An antibody Fv against a YlxR domain-containing protein

The binder covers an arginine-rich patch where strands, loops and a helix meet on the target, a YlxR domain-containing protein from the Terrabacteria group. All structures and effects described here are computed predictions, unverified by experiment.

Target sequence: MEPVRTCIGSRRRAPRSSLLRVVALGDGRVVADPKAVMPGRGAWLTPTVDAYELAVKRRAFRRALRLDREPDTSSVLEYLQGLTAAPASERPDTTEQAERLMDN

Starting antibody: VH: EVQLQQSGAELVKPGASVKLSCKASGYTYTDYVTYWVKQRPGQGPEWIGEIDAVNGNTKFNEKFKSKATLTVDKSSSTAYIQLSSLTSEDSAVYYCSSGNDDDDDSQALYYWGQGTTLTVSS VL: DVVMTQTPKFLLVSAGDRVTITCKASQSIMDDLAWYQQKPGQSPKLLIYYASQRHTGVPDRFTGSGYGTDFTFTISAVQAEDLAVYFCQQVLSYPLTFGGGTKLEIK

Modelled complex:
């Protein structure tokens, strides 16, 4: 039986493999973790811009990741927009790419 | 089924410290959060704080920040609250609680221990 | 801190009556509100989360509604086993504060 998680945007239960994991960095940013390998507390999101926007409206990133302040989630949005804009062969490992972009 | 088993009742003297335990079982995932609640007769419940099983991070109600220390032992699935410098105002039932096994964003208290009665008497 | 004002503090009703309990938050908590039931001598039990979602196994007679600051909990036809203290909790902003509770008695 595949593990089930709840999307923080839509609040619908789904197989974990169909969801995007997101993780807070120590500097107030939230990043995509599509391979679900980054350490720390994660949250799960349907990989669509609509679900992302619901999560922002509901302040779900801060709540689910147990943060004191609203985080910067822009790199998650950029990742999601890249899924719809780029051919599959041009999609880089988003965990590594997001960290580099956010560090600059 | 998720169950939280708390340690037994405590009778202690003013000025002492006490450590209460909360053993969790029946979870599918290990990424739950444990909450602690104080309830005195004739008063509403009070949220003391929480501890994250993943990373050990805590959040506290400021009222309890100098009174309570929260820890977790992942290997035994047991959370602890230590209450220090006890006074009669600390006499209460203390509950541990936790979130849903697969819903880590709601912060609702889905599962509750049976409560531990603490009596501070001279 | 978000202050939760729960009313009434006490209700004495007959079996079959409709019960309404309200909680008002001192600032918007969206729908991040839970309702609990605590029967005499027992631990609390979650009834409703996200203001209106019944927890598994909770009978249909228990309902919740509201968004923002004003929330309502209703028991449509009270039964004898519903004798309990009921309380709300906001679950958006730390500390996750509770209402003062409503004691429900059945005559």
């Amino acid at each position: 039986m595949e593990p089930v998680r709840t999307c923080i945007g839509s609040r619908r239960r789904a197989p974990r493999s169909s969801l995007l994991r997101v993780v807070a960095l120590g500097d107030g940013r939230v990043v995509a973790d599509p391979k679900a390998v980054m350490p720390g507390r994660g949250a799960w999101l349907t990989p669509t811009v609509d679900a992302y926007e619901l999560a922002v409206k509901r302040r779900a990133f801060r709540r689910a990741l147990r943060l004191d302040r609203e985080p910067d989630t822009s790199s998650v949005l950029e990742y999601l927009q890249g899924l719809t804009a780029a051919p599959a062969s041009e999609r880089p490992d988003t965990t590594e790419q997001a960290e580099r972009l956010m560090d600059n | 089924e998720v169950q939280l088993q708390q340690s037994g009742a405590e009778l202690v003297k003013p000025g002492a410290s006490v450590k209460l335990s909360c053993k969790a079982s029946g979870y599918t995932y290990t990424d739950y959060v444990t909450y602690w609640v104080k309830q005195r007769p004739g008063q509403g419940p009070e949220w003391i704080g929480e501890i994250d099983a993943v990373n050990g991070n805590t959040k506290f109600n400021e009222k309890f920040k100098s009174k309570a220390t929260l820890t977790v032992d992942k290997s035994s699935s047991t959370a602890y609250i230590q209450l220090s410098s006890l006074t009669s105002e600390d006499s209460a039932v203390y509950y541990c609680s936790s979130g849903n096994d697969d819903d880590d964003d709601s912060q609702a208290l889905y599962y509750w221990g049976q409560g531990t009665t603490l009596t501070v008497s001279s | 801190d978000v202050v939760m004002t729960q009313t009434p503090k006490f209700l004495l009703v007959s079996a079959g009556d409709r019960v309404t309990i309200t909680c008002k938050a001192s600032q918007s908590i969206m729908d991040d509100l839970a309702w609990y039931q605590q029967k005499p001598g027992q631990s609390p039990k979650l009834l409703i989360y996200y203001a209106s979602q019944r927890h598994t196994g909770v009978p249909d007679r228990f309902t919740g509604s509201g968004y923002g600051t004003d929330f309502t909990f209703t028991i449509s036809a009270v039964q004898a086993e519903d004798l309990a203290v009921y309380f709300c909790q906001q679950v958006l902003s730390y500390p996750l504060t509770f209402g003062g509770g409503t004691k429900l008695e059945i005559k």

Binder residues are labelled heavy or light and numbered sequentially along each chain, not by an antibody convention. Each mutant is made from, and compared with, the parent, meaning the best design so far.

Would light Q53R hurt how this binder sticks to the target? Prediction: Yes, it should hurt. Light Q53, in CDR-L2, has no lasting contact. The arginine hydrogen-bonds to the backbone of target R11 but brings its positive charge near target R13. In this parent, repulsion may outweigh the new bond.

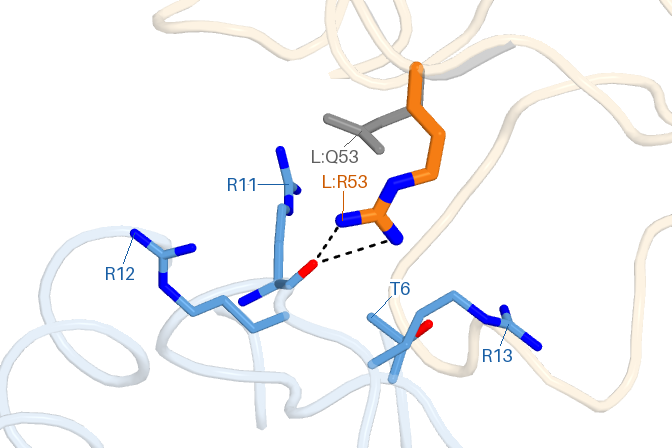
Light Q53R near target R11 and R13, with the old binder overlaid on the new pose; close-ups show old side chains gray, new ones orange and target residues blue. These views use one predicted model apiece and draw its polar contacts as dashes; only those that persist from model to model count as bonds in the text.

What happens to binding in the heavy D105L mutant? Prediction: It likely drops sharply. This CDR-H3 aspartate rests against target I8 and A64 and makes a backbone hydrogen bond with target R63. Leucine lies against target T6 and I8 but loses that bond, and heavy Y29 and D102 lose hydrogen bonds too. An acid may suit this arginine-lined spot better than a hydrophobic group.

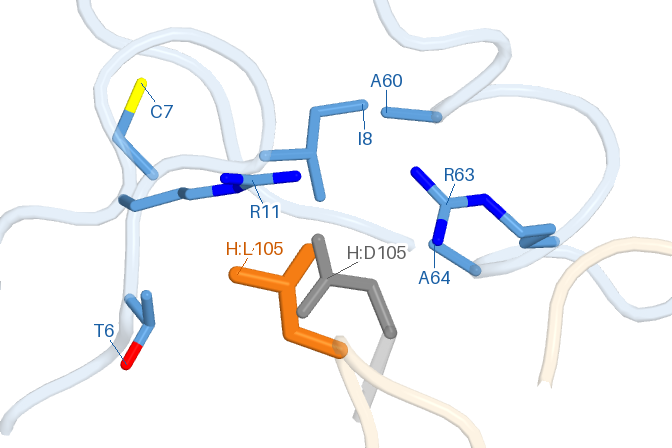
Heavy D105L with target T6, I8, R63 and A64.

Does heavy Y29F bring stronger binding than the parent's? Prediction: No, binding should weaken greatly. The CDR-H1 tyrosine lies against target P3 and R5 and hydrogen-bonds to the backbone of target V4. Phenylalanine lacks only the hydroxyl, yet holds no steady contact, suggesting that the hydroxyl helps seat the ring.

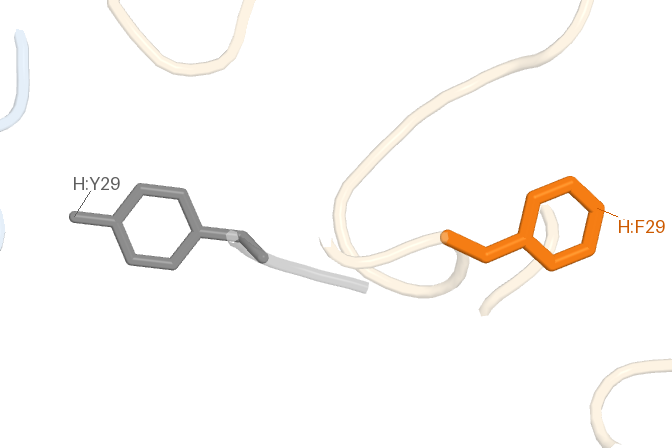
Heavy Y29F, with the old binder overlaid on the new pose and no target residue near enough to draw.

Could heavy D103A boost affinity for the target? Prediction: No, binding likely stays level. Alanine gives up this CDR-H3 aspartate's contact with target T6, and neighbouring heavy D102 loses its hydrogen bonds to the same threonine. These contacts appear dispensable here.

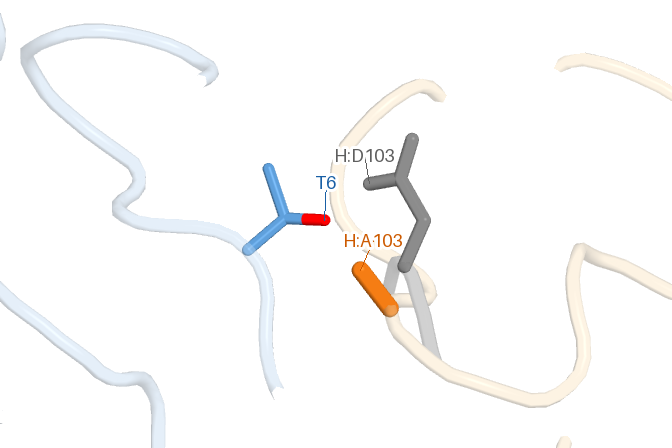
Heavy D103A beside target T6.

Would heavy V54L with light Y50L hurt binding? Prediction: Yes, it is expected to hurt badly. In the parent, heavy V54 in CDR-H2 sits against target G40 and R41, and light Y50 in CDR-L2 against target R11. The mutant cannot be placed reliably on the target. Crowding by the larger heavy-chain residue or loss of the light-chain ring could be responsible.

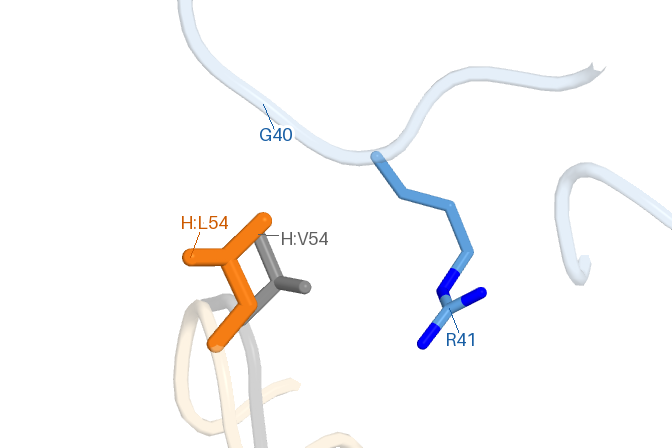
Heavy V54L near target G40 and R41, with the mutant overlaid on the earlier pose.

What happens to binding with heavy E50Q and light S93W? Prediction: It likely falls steeply. Heavy E50 in CDR-H2 only grazes target R66, and light S93 in CDR-L3 has no stable contact. The mutant's pose is too uncertain to read. Removing an acid near an arginine or adding a bulky ring might each be costly, but the contacts do not settle it.

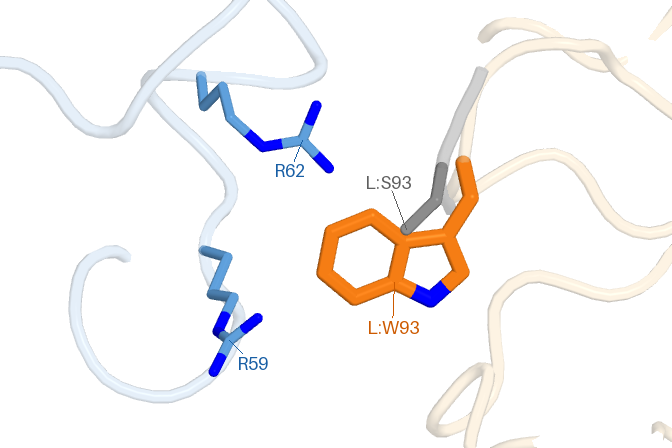
Light S93W near target R59 and R62.

Does light D31L make for stronger binding than the parent's? Prediction: No, binding should be much weaker. This CDR-L1 aspartate forms a salt bridge with target R11, whereas leucine finds no lasting partner. Adjacent light D32 also loses its bridge to that arginine. Light Y50 gains a hydrogen bond to target R58, apparently too little to replace the charge pairing.

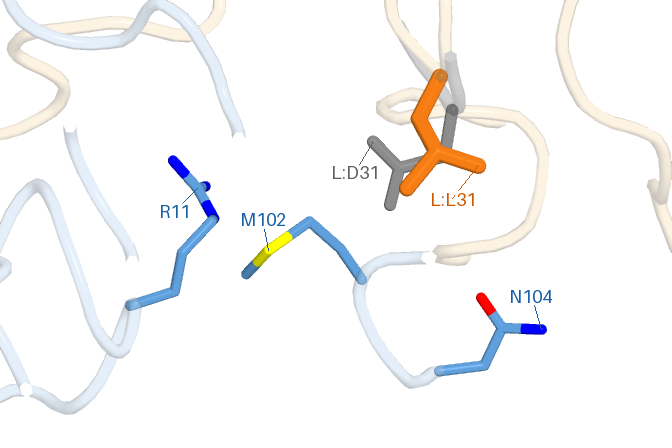
Light D31L with target R11, M102 and N104.

Could light L92D boost affinity? Prediction: Yes, it likely does. The CDR-L3 leucine offers only a backbone hydrogen bond with target R62. Aspartate keeps it and adds salt bridges to target R59, R62 and R63. The gain plausibly comes from placing a negative charge within this cluster of positive ones. Light L92D is carried forward in the new parent.

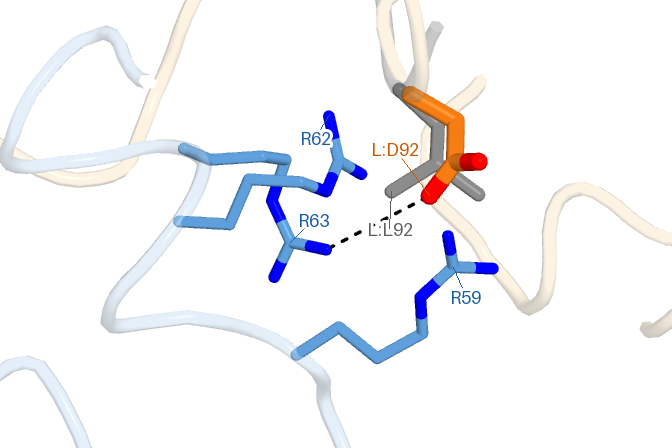
Light L92D among target R59, R62 and R63.

Would heavy Y32F with heavy D102N hurt binding? Prediction: Yes, it should hurt. At heavy position 32, in CDR-H1, either ring merely brushes target R41. Heavy D102 bridges to target R13 and hydrogen-bonds with target T6, while neutral asparagine keeps only faint contact. Heavy D104 also loses a salt bridge to target R5, present in the new parent. A loosened CDR-H3 may explain the drop, though neither mutation is tested alone.

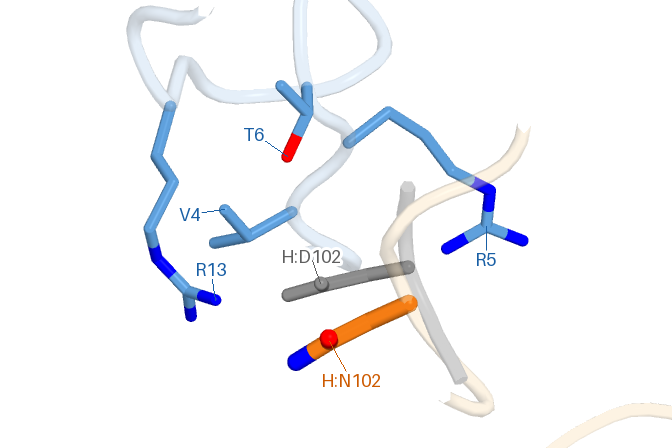
Heavy D102N near target V4, R5, T6 and R13.

What happens to binding with heavy D52E and light D92E? Prediction: It likely goes down a long way. Both acids grow by one carbon. Heavy E52, in CDR-H2, still pairs with target R41, but nearby heavy V54 comes away from target G40 and R41. Light E92 keeps its bridges to target R59 and R62, loses the one to R63, and approaches the like-charged target E70. Charge is conserved, so length probably matters at one or both sites.

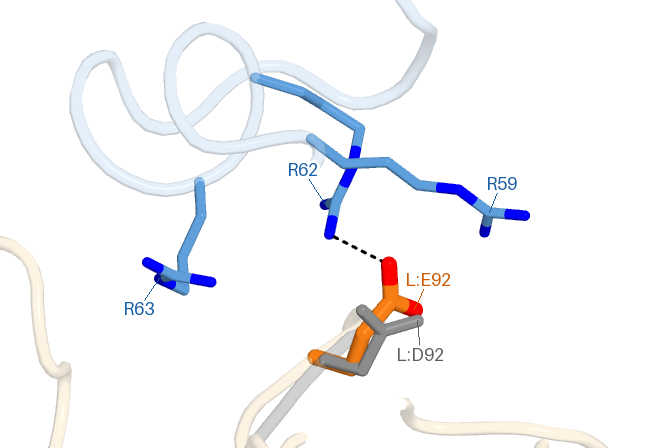
Light D92E with target R59, R62 and R63.

Do heavy D104P and heavy Q107R together strengthen binding? Prediction: No, binding is expected to weaken. Both lie in CDR-H3. Heavy D104 bridges to target R5 and R41 and touches target A43 and A64; proline retains only the A64 contact. Heavy Q107 hydrogen-bonds to target R66, whereas arginine loses that bond and puts positive charge near target R62 and R66. Repulsion, a stiffer loop, or both may be responsible.

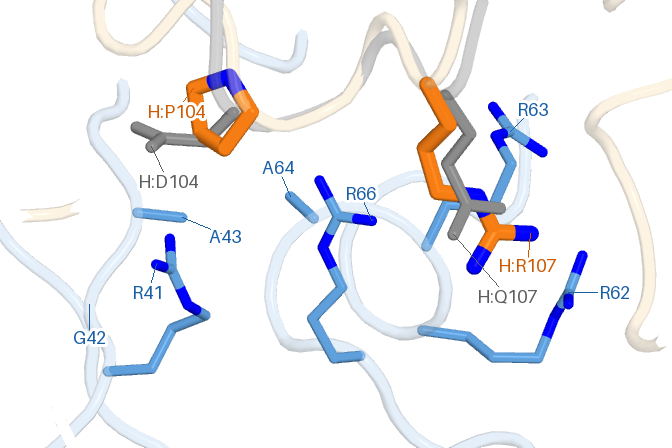
Heavy D104P and Q107R with target R41, R62, R63, A64 and R66.

Could heavy D104G boost affinity? Prediction: No, binding likely holds level. Glycine surrenders the salt bridges to target R5 and R41 and hardly reaches the surface. However, heavy D105 and S106 gain backbone hydrogen bonds with target R66 and R63, respectively, and heavy E50 pairs with target R66. Rearrangement may offset the loss, so a modelled salt bridge need not be essential.

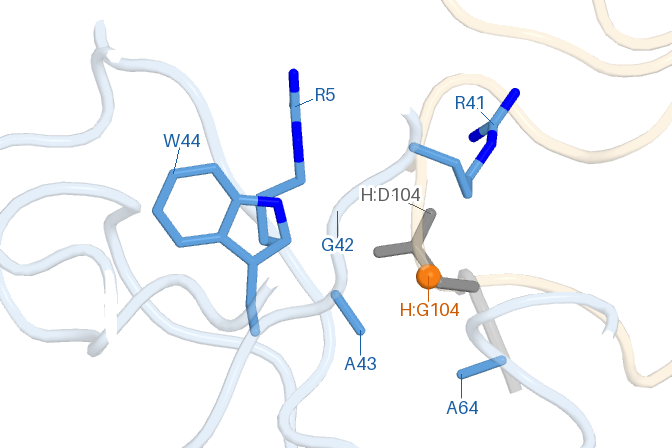
Heavy D104G near target R5, R41, G42 and A64.

Would heavy D104F with heavy D105W hurt binding? Prediction: Yes, it likely hurts. Phenylalanine leans on target R41 in place of the earlier salt bridges. Tryptophan spreads over target T6, I8, R63 and A64 but forfeits the bridges that heavy D105 makes to target R11 and R63 in this parent. Light D92 also loses its bridge to target R63. As with leucine, a hydrophobic group seems a poor exchange for heavy D105, although the phenylalanine may contribute.

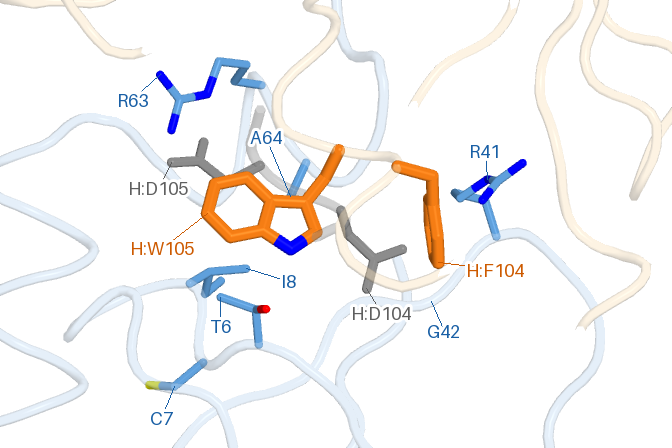
Heavy D104F and D105W with target T6, I8, R41, R63 and A64.

What happens to binding with heavy D102W and heavy D104W? Prediction: It likely stays put. Heavy W102 keeps a backbone hydrogen bond with target T6 and lies against target R13 instead of pairing charges with it. Heavy W104 trades its position's salt bridges for contact with target G42 and W44 and a backbone hydrogen bond with target R66. Broad ring contacts may compensate for the lost charges, as asparagine at heavy 102 perhaps cannot.

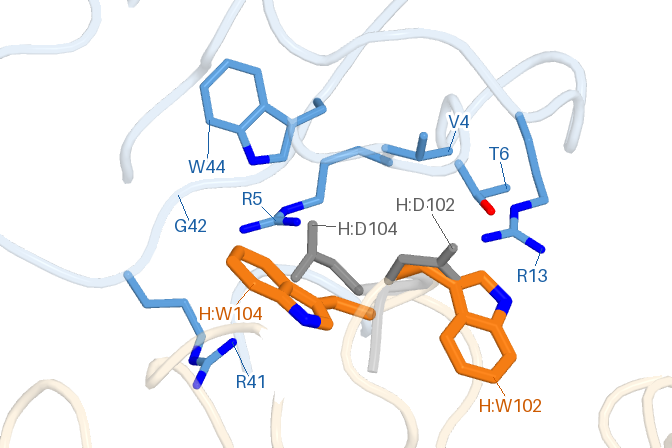
Heavy D102W and D104W with target T6, R13, G42 and W44.

Does heavy V33D give stronger binding than the parent's? Prediction: No, binding should match the parent's. The CDR-H1 valine rests against target R66, and aspartate forms salt bridges with target R41 and R66. Meanwhile, heavy D31 and D52 each lose a contact with target R41, and heavy V54 leaves target G40. The new pairings seem to come at the neighbours' expense.

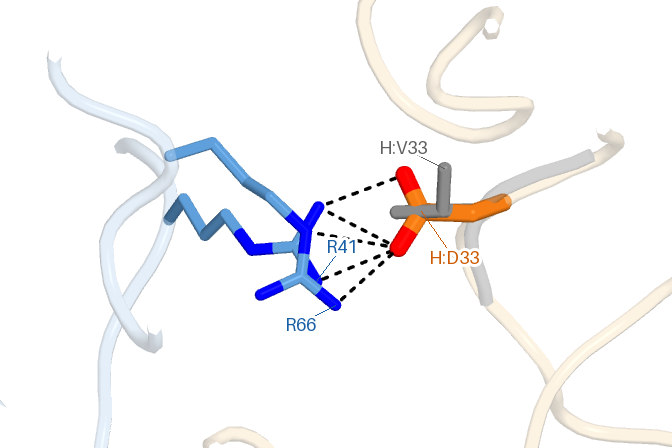
Heavy V33D with target R41 and R66.

Could light D32Y with light Q53R boost affinity? Prediction: Yes, binding likely improves. In CDR-L1, tyrosine gives up the aspartate's salt bridges to target R11 and R63 and settles against target R58 and R63; aromatic rings can stack well with arginine. Light R53 now lies along target R11, without the close approach to target R13 seen earlier. Since light Q53R alone is unfavourable in the starting design, the tyrosine may drive the gain or change the arginine's setting, but it is never tested alone. Both mutations enter the new parent.

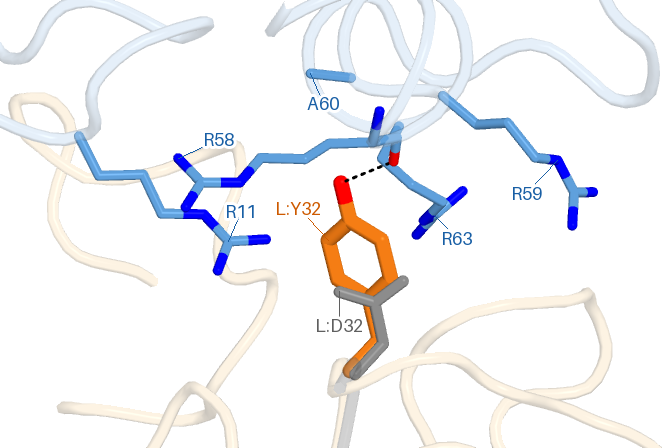
Light D32Y with target R11, R58 and R63.

Would heavy Q107M hurt binding? Prediction: No, likely no real effect. In this parent the glutamine lies against target R63 and R66, and methionine does the same. A flexible, uncharged side chain of similar length appears sufficient.

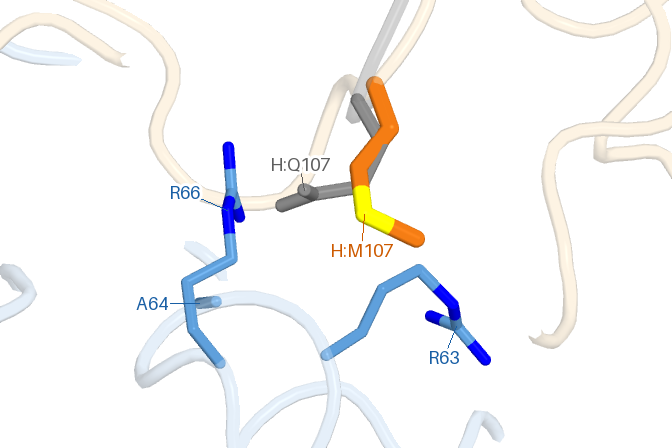
Heavy Q107M beside target R63, A64 and R66.

What happens to binding in the heavy D103K mutant? Prediction: It likely changes little. Lysine lies against target R5 where aspartate touches target T6, and heavy D104 picks up contact with that threonine. Tolerance of both alanine and a reversed charge suggests that this side chain contributes little.

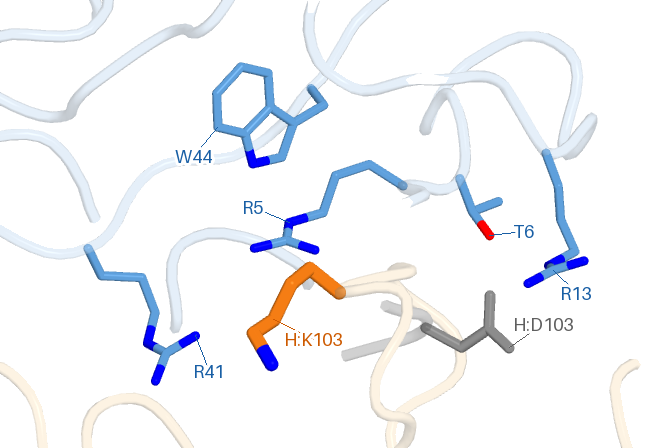
Heavy D103K near target R5, T6 and R13.

The best design overall carries light D32Y, Q53R and L92D, with the heavy chain unchanged. It is predicted to bind better than the starting antibody, and its interface is modelled with confidence.

Final antibody: VH: EVQLQQSGAELVKPGASVKLSCKASGYTYTDYVTYWVKQRPGQGPEWIGEIDAVNGNTKFNEKFKSKATLTVDKSSSTAYIQLSSLTSEDSAVYYCSSGNDDDDDSQALYYWGQGTTLTVSS VL: DVVMTQTPKFLLVSAGDRVTITCKASQSIMDYLAWYQQKPGQSPKLLIYYASRRHTGVPDRFTGSGYGTDFTFTISAVQAEDLAVYFCQQVDSYPLTFGGGTKLEIK

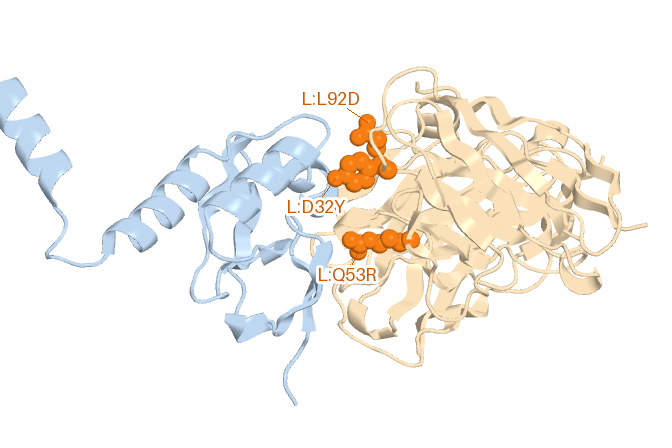
The final complex, with the target pale blue, the binder pale orange and side chains that differ from the start as orange spheres.

Against this target, the predictions favor well-placed acids and aromatic rings that engage its arginines. The clearest preferences are aspartate at light 92, facing target R59 and R62; aspartate at light 31, paired with target R11; aspartate at heavy 105, near target I8 and R63; and tyrosine at heavy 29, against target R5. Tyrosine at light 32, against target R58 and R63, is favored together with arginine at light 53. On the weaker evidence of paired mutations, the predictions also favor keeping heavy E50 by target R66, heavy D52 and V54 by target R41, and light Y50 by target R11.

There is more freedom at heavy 103 and 104, while heavy 107 accepts glutamine or methionine. Extra acid is no guarantee of a gain, as heavy V33D shows. The predictions argue against leucine at light 31 or heavy 105, removing the heavy Y29 hydroxyl, lengthening the acids at heavy 52 and light 92 together, and pointing a new positive charge at the target's arginines.